Mutating a minibinder against a putative extracellular metalloprotease

The target was a putative extracellular metalloprotease, or possibly one domain of it: MVYGDGDGKLFLGFTGAVDVIAHELTHGVTQYAVPGGLVYEDQSGALNESISDVFGSIVKQWTLKQNVEQADWLVGAGIMAPSVGKALRSMADPGNQKLTWSGDDQPKTMAGYVENGDVHTNSGIPNHAFYAAAIALKGNSWDKAGPIWYKALSLLTANATFADMAKATAQAAALLYGADSAEQHAVQAAWKVVGVE

The starting minibinder was: DEKEYKLKKYFYILKFFKENGFMVFYARLKAVVIANLRIDGYDLDEVDELEKELKEEVENSEELKKEGFTVDNIKEILEEGRKEREKKKKQ

The predicted pose of the binder on its target:
Amino acid sequence: MVYGDGDGKLFLGFTGAVDVIAHELTHGVTQYAVPGGLVYEDQSGALNESISDVFGSIVKQWTLKQNVEQADWLVGAGIMAPSVGKALRSMADPGNQKLTWSGDDQPKTMAGYVENGDVHTNSGIPNHAFYAAAIALKGNSWDKAGPIWYKALSLLTANATFADMAKATAQAAALLYGADSAEQHAVQAAWKVVGVE
Amino acid sequence: DEKEYKLKKYFYILKFFKENGFMVFYARLKAVVIANLRIDGYDLDEVDELEKELKEEVENSEELKKEGFTVDNIKEILEEGRKEREKKKKQ
């Protein structure tokens, strides 16, 4: 058991920062998982950021023993100074500064997509798609939604768009659970929520 | 100490990926962890043993074989770690 165990200080502080640490480490995986890496600009850069937030959030939920309905879907909440804000990002409600901080400008859907926008800004859109898929799939994020996003990485190229990711995750769901499965439909519906294809 | 703290947090994250069947992530992430430990000057005999263990894990994993993942897929990460370590030794 991790929380409050070992030397105490490490696990208490680590539990509060585990999503950010896993986010950072996931960049190292993405660099080599997609041939040439996901280019760190535009939509592929926003996908690059989102994949790190996705696996960071899954590790946090696993650490806290939370299913998708119990999770707060906040990124960086455990490392924020109270004077700065409550969290860096919300996957459940990107751009909601009441949940995060006064500088949060993330769009939730393609209607708010920022042309030439920061990768940490537009990542709100694929982040919200993952949230919607995970909620529709229910249970624990590492049971179905995680494996689908994990498999989808093998189907991307360096300049992948949000539309490419929508197709890759739908294909991954079909490969894992069958064509026309409830899981594939959940994924497809999630991307529709954010206005992608 | 700081080295022990850093090592514990990395291996906690690795545990998640391995236990939940994210084996390609596990293998790549472990290679990144090994590279970082080498760059930071951790005990090289222990780091070399971790690298040997990772290579054996990759070679012996049926799941990774099914995904077409081999030691060659982590080679660049590990070589970059050695290269960066040598640069630090010259400083």

All structures and binding outcomes here were computed, and none was checked by experiment.

The first mutant carried Glu67Gln in the binder's fourth helix, where the glutamate formed a hydrogen bond with the target's Tyr150. Predicted binding was essentially unchanged, so the starting design remained the best design so far. Glutamine, which has the same reach but no charge, kept the hydrogen bond, suggesting that this contact did not need a negative charge.

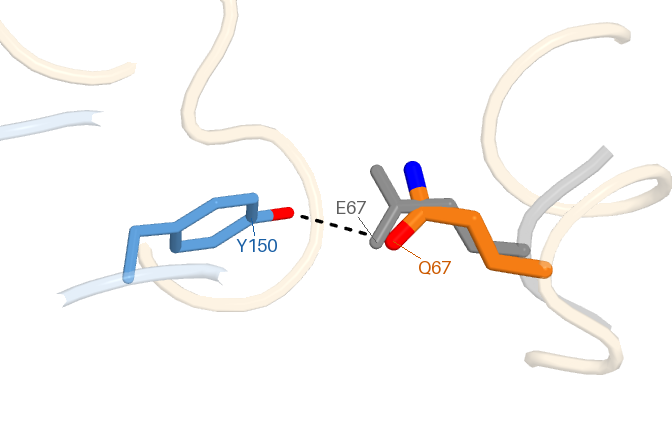
Glu67Gln is shown beside the target's Tyr150, with the old side chain in gray, the new one in orange and target residues in blue. Here and below, any dashes link polar atoms that lie close in one sampled model; the text goes by what most predictions agree on, which may be fewer bonds.

Tyr5Phe and Phe22Asp came together. Tyr5, in the binder's first helix, only grazed the target's Phe14, while Phe22, in the following loop, lay against the target's Gly146, Pro147 and Tyr150. This mutant was expected to bind about as well as before and was not kept. The binder shifted, Phe5 settled against Phe14, and Asp22 retained only a faint contact with Tyr150. A gain at one site may have offset a loss at the other.

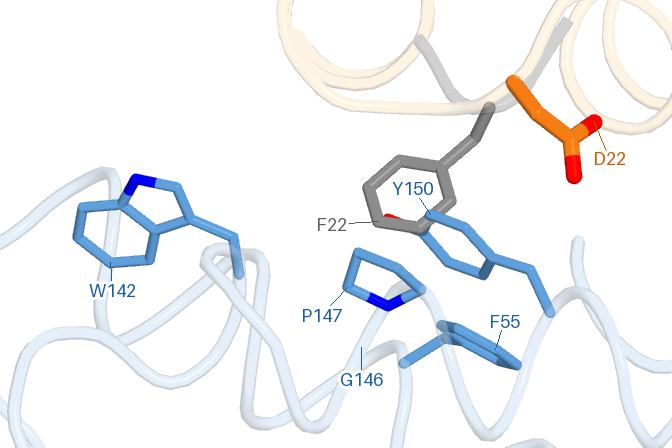
Phe22Asp is shown with the target's Trp142, Gly146, Pro147 and Tyr150.

Glu19Trp replaced a first-helix glutamate that just brushed the target's Trp62. The result was predicted to bind more weakly. The new tryptophan did rest against Trp62, but the binder moved, so accommodating the large ring may have cost more than the contact returned.

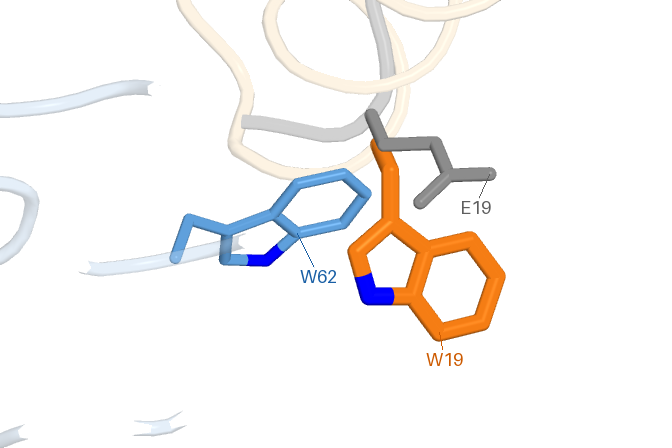
Glu19Trp is shown with the target's Trp62.

Glu67Trp put a bulky aromatic group in place of the binder's glutamate that bonded to the target's Tyr150. A weaker binder was expected. Trp67 reached the target's Ala33, Tyr150, Leu153 and Ser154, but its predecessor's hydrogen bond was gone and the binder repositioned. In the first helix, Tyr10 lost the target's Leu25, and Tyr12 lost both the target's Val18 and its hydrogen bond to Thr63. Extra contact in one place apparently loosened the fit elsewhere.

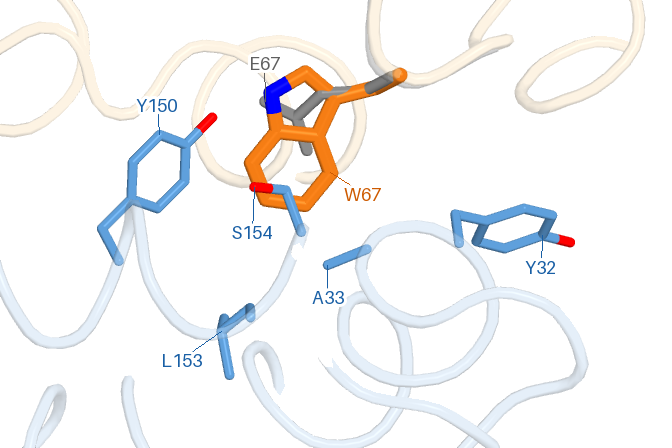
Glu67Trp is shown near the target's Ala33, Tyr150, Leu153 and Ser154, with the old binder laid onto the new pose.

Lys8Tyr and Asn20Met both altered the first helix. Lys8 had no lasting contact with the target, and Asn20 lay against the target's Trp142. Together they were predicted to weaken binding. Tyr8 found the target's Tyr3 and Phe11, and Met20 stayed on Trp142, but the binder shifted and its Phe16 lost touch with that tryptophan. That loss may have mattered, though neither mutation could be blamed individually.

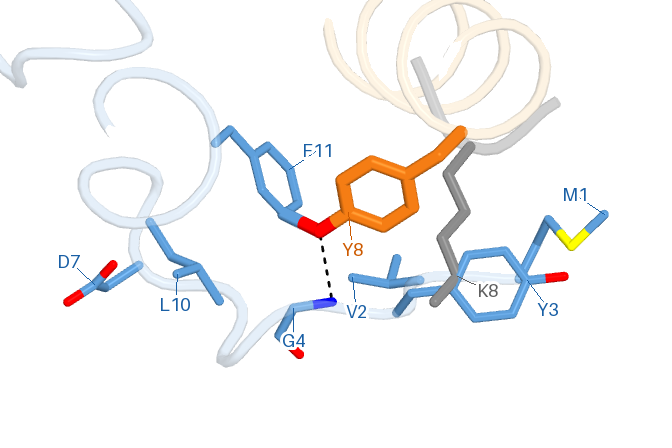
Lys8Tyr is shown near the target's Tyr3, Leu10 and Phe11.

The next mutant combined Phe25Leu with Glu67Asp. Phe25, in the binder's second helix, nestled among the target's Val29, Phe55, Tyr150 and Leu153, and Glu67 bonded to the same Tyr150. This pair was also expected to make a weaker binder. Leu25 kept the same neighbors, while the shorter Asp67 hardly reached Tyr150. The missing hydrogen bond, a looser fit without the aromatic ring, or both could have been responsible.

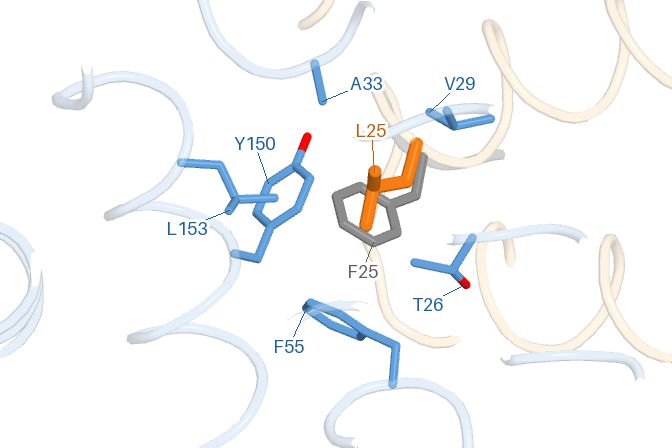
Phe25Leu is shown among the target's Val29, Phe55, Tyr150 and Leu153.

Glu19Phe returned to the binder position that lightly touched the target's Trp62. The mutant was predicted to bind more weakly. Phe19 met Trp62, the binder moved, and its Phe25 lost the target's Leu153, although other contacts formed. With phenylalanine and tryptophan faring alike, this position seemed poorly suited to an aromatic ring.

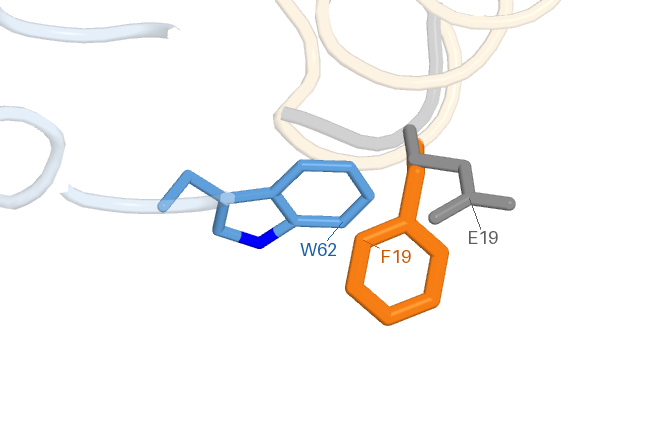
Glu19Phe is shown with the target's Trp62.

Leu29Lys and Glu67Arg introduced positive charges. Leu29, in the binder's second helix, touched the target's Leu25 and Val29, while Glu67 supplied the bond to Tyr150. The expectation was a weaker binder. Lys29 kept the same hydrophobic neighbors, probably a poor setting for a charge, and Arg67 lay along Tyr150 without bonding to it. The binder's Glu63 took over that role in a shifted arrangement, evidently without making up for the changes.

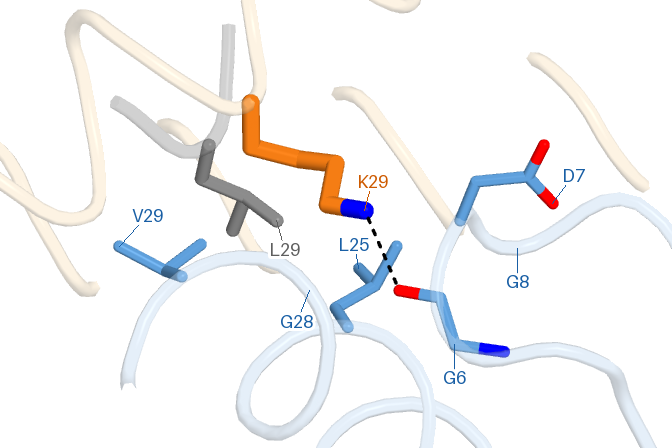
Leu29Lys is shown near the target's Leu25, Gly28 and Val29.

Lys9Val changed a first-helix lysine that lay against the target's Phe14 and Ile21. This mutant was predicted to bind more tightly and became the best design so far. Valine kept both neighbors, and as the binder resettled, its Ile13 gained the target's Val59 and its Leu29 gained Gly28. A compact, uncharged side chain probably suited this greasy patch better than a long, charged one and let the helix sit more snugly.

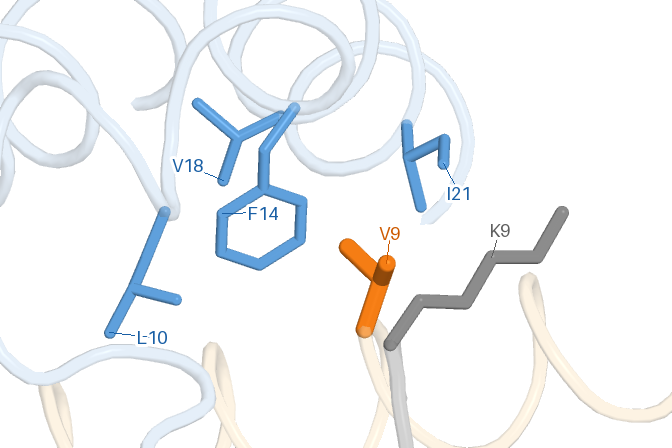
Lys9Val is shown with the target's Phe14, Val18 and Ile21.

With Val9 carried forward, Ile13Val was paired with Phe25Glu. The binder's Ile13 spanned the target's Val18, Ile21, Ala22, Leu25 and Val59, and Phe25 occupied the patch formed by Val29, Phe55, Tyr150 and Leu153. The combination was expected to be a much weaker binder. Val13 reached only Ala22 and Leu25, Glu25 only Tyr150, and the displaced binder lost its hydrogen bond to the target's Thr63. Shrinking one hydrophobic anchor while charging another probably undermined both helices, though the separate costs were unknown.

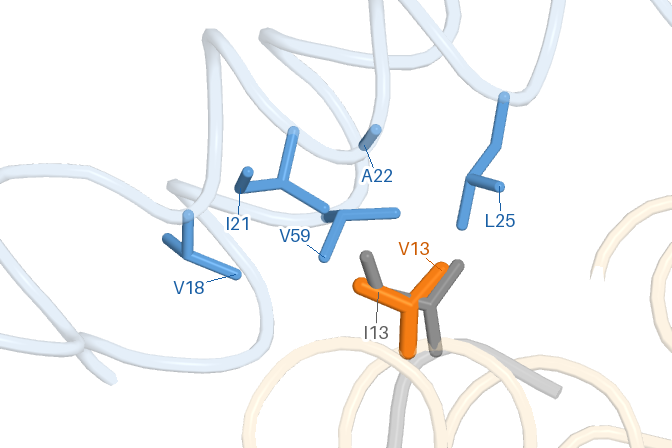
Ile13Val is shown among the target's Val18, Ile21, Ala22, Leu25 and Val59.

Tyr5Lys and Lys8Asp lay near the binder's N terminus. In the best design so far, Tyr5 touched the target's Phe14 and bonded to the backbone of Gly13, whereas Lys8 had no steady partner. Predicted binding stayed about level, and the mutations were not retained. Neither new residue made a stable contact with the target, so the tyrosine's interactions appeared dispensable, at least in this combination.

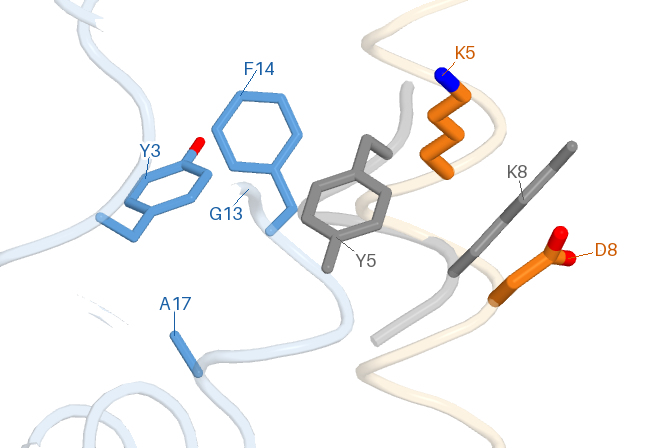
Tyr5Lys and Lys8Asp are shown near the target's Tyr3, Gly13 and Phe14.

Phe16Trp enlarged a first-helix ring that sat among the target's Ile58, Val59, Trp62 and Trp142. On its own, this mutation was predicted to make binding far weaker. Trp16 touched the same residues, and contacts elsewhere were both gained and lost, so the contacts alone did not explain the size of the drop. The pocket may have fitted phenylalanine too closely to accept a larger ring comfortably.

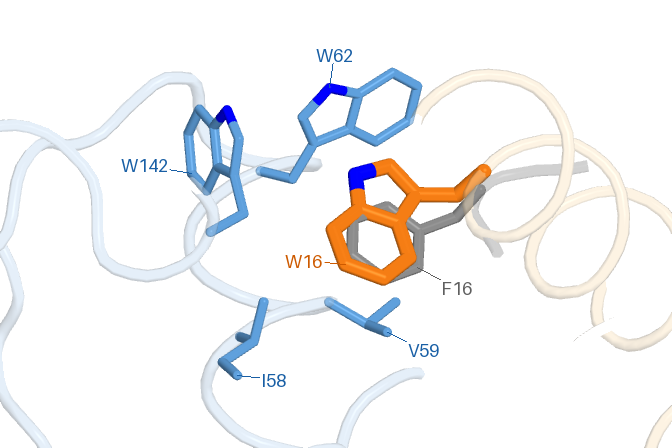
Phe16Trp is shown among the target's Ile58, Val59, Trp62 and Trp142.

Val9Leu and Ile13Leu changed positions one turn apart in the binder's first helix. Val9 touched the target's Phe14 and Ile21, and Ile13 covered the adjoining surface from Val18 and Ile21 across to Val59. The mutant was expected to be a weaker binder than the best design so far. Leu9 kept its neighbors, but Leu13 lost Val18 and Ile21, and the binder's Phe16 lost the target's Trp142. Since both replacements were hydrophobic, side-chain shape probably mattered at one or both sites.

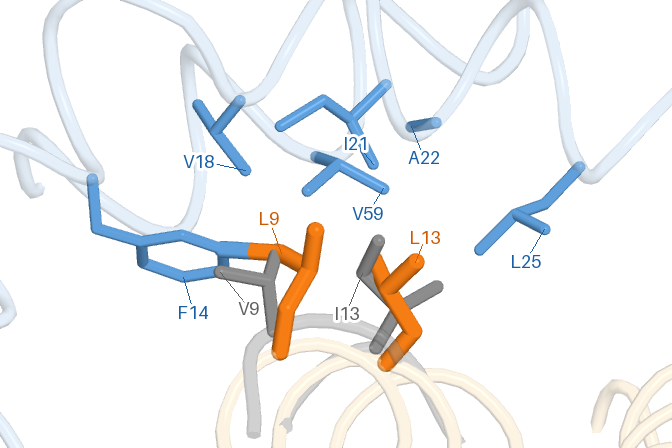
Val9Leu and Ile13Leu are shown with the target's Phe14, Val18, Ile21, Leu25 and Val59.

Phe16Leu was then combined with Asn20Arg. The binder's Phe16 filled the pocket of Ile58, Val59, Trp62 and Trp142, while Asn20 by this stage only skimmed those target tryptophans. Weaker binding was predicted. Arg20 lay against both tryptophans, but Leu16 held on to Trp62 alone, and the binder shifted so that its Tyr12 lost Trp62. An underfilled pocket was a plausible cause, although the arginine could also have contributed.

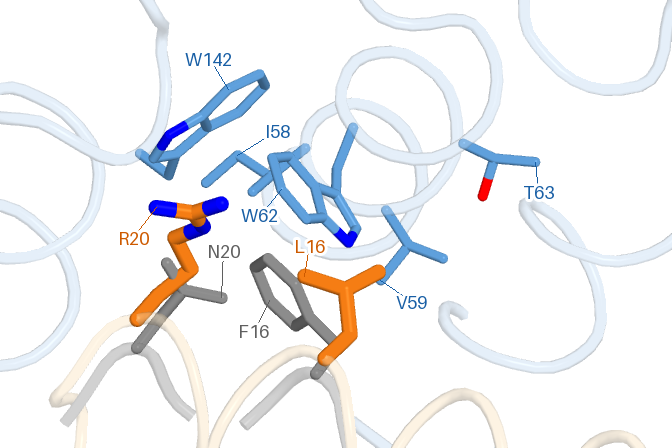
Phe16Leu and Asn20Arg are shown with the target's Ile58, Val59, Trp62 and Trp142.

Val24Thr and Glu76Asp altered the binder's second and fifth helices. Val24 lay against the target's Tyr150 and bonded to it through the backbone, while Glu76 no longer had a steady target contact. This mutant was expected to be a stronger binder, and it became the best design so far, with Val9 retained. Thr24 both touched Tyr150 and hydrogen-bonded to it, Asp76 met the target's Tyr32, and the binder's Asn20 gained a hydrogen bond to the target's Trp142. Threonine offers valine's shape with a hydroxyl group, which plausibly suited a tyrosine neighbor, but the credit belonged to the pair.

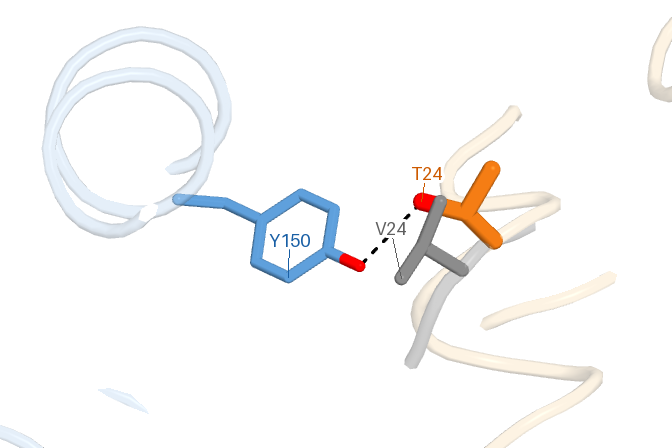
Val24Thr is shown with the target's Tyr150.

Ile13Val and Phe16Tyr were made on that design. The binder's Ile13 touched the target's Val18, Ile21, Ala22 and Val59, and Phe16 sat in its pocket beside Trp62 and Trp142. The mutant was predicted to bind far more weakly. Val13 contacted only Ala22 and Leu25, Tyr16 kept the pocket's contacts, and the binder's Asn20 came away from Trp142. Reduced hydrophobic coverage and a hydroxyl group in a greasy pocket were both plausible costs, and they could not be separated.

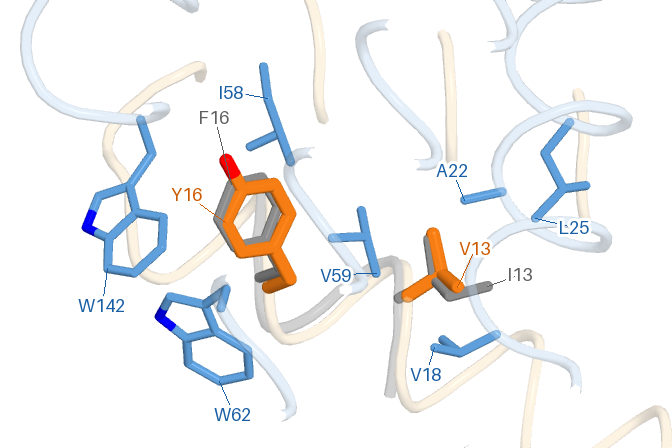
Ile13Val and Phe16Tyr are shown with the target's Val18, Ala22, Leu25, Val59, Trp62 and Trp142.

The best design overall carried Lys9Val, Val24Thr and Glu76Asp. It had a confidently modelled interface and was predicted to bind much more tightly than the starting design.

Its sequence was: DEKEYKLKVYFYILKFFKENGFMTFYARLKAVVIANLRIDGYDLDEVDELEKELKEEVENSEELKKEGFTVDNIKDILEEGRKEREKKKKQ

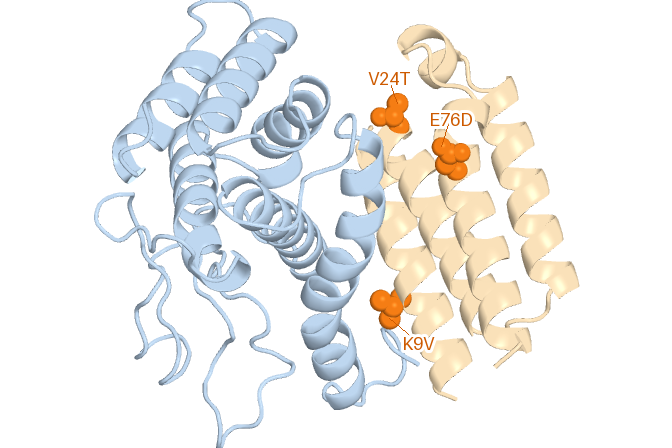
The final complex is shown with the target in pale blue, the binder in pale orange and the side chains that differ from the start as orange spheres.

Against this target, the predictions favored well-fitted hydrophobic side chains on the binder's first two helices. They preferred a compact valine at position 9 against the target's Phe14 and Ile21, and phenylalanine at 16 in the pocket of Ile58, Val59, Trp62 and Trp142. They also supported keeping the binder's Ile13 across the target's Val18, Ile21 and Ala22, Phe25 against Val29, Phe55 and Tyr150, and Leu29 against Leu25 and Val29, although these were only ever changed alongside other mutations.

Around that core, the best predicted design had small polar residues, with Thr24 bonding to the target's Tyr150, Asn20 bonding to Trp142 and Asp76 beside Tyr32. The binder's Tyr12 bonded to the target's Thr63, and glutamate or glutamine served equally at binder position 67. The predictions argued against aromatic rings at 19 and tryptophan at 16 or 67 and, less directly, against shrinking the hydrophobic anchors or placing charges among them. Added contacts often came with weaker predicted binding when the binder had to shift to make them.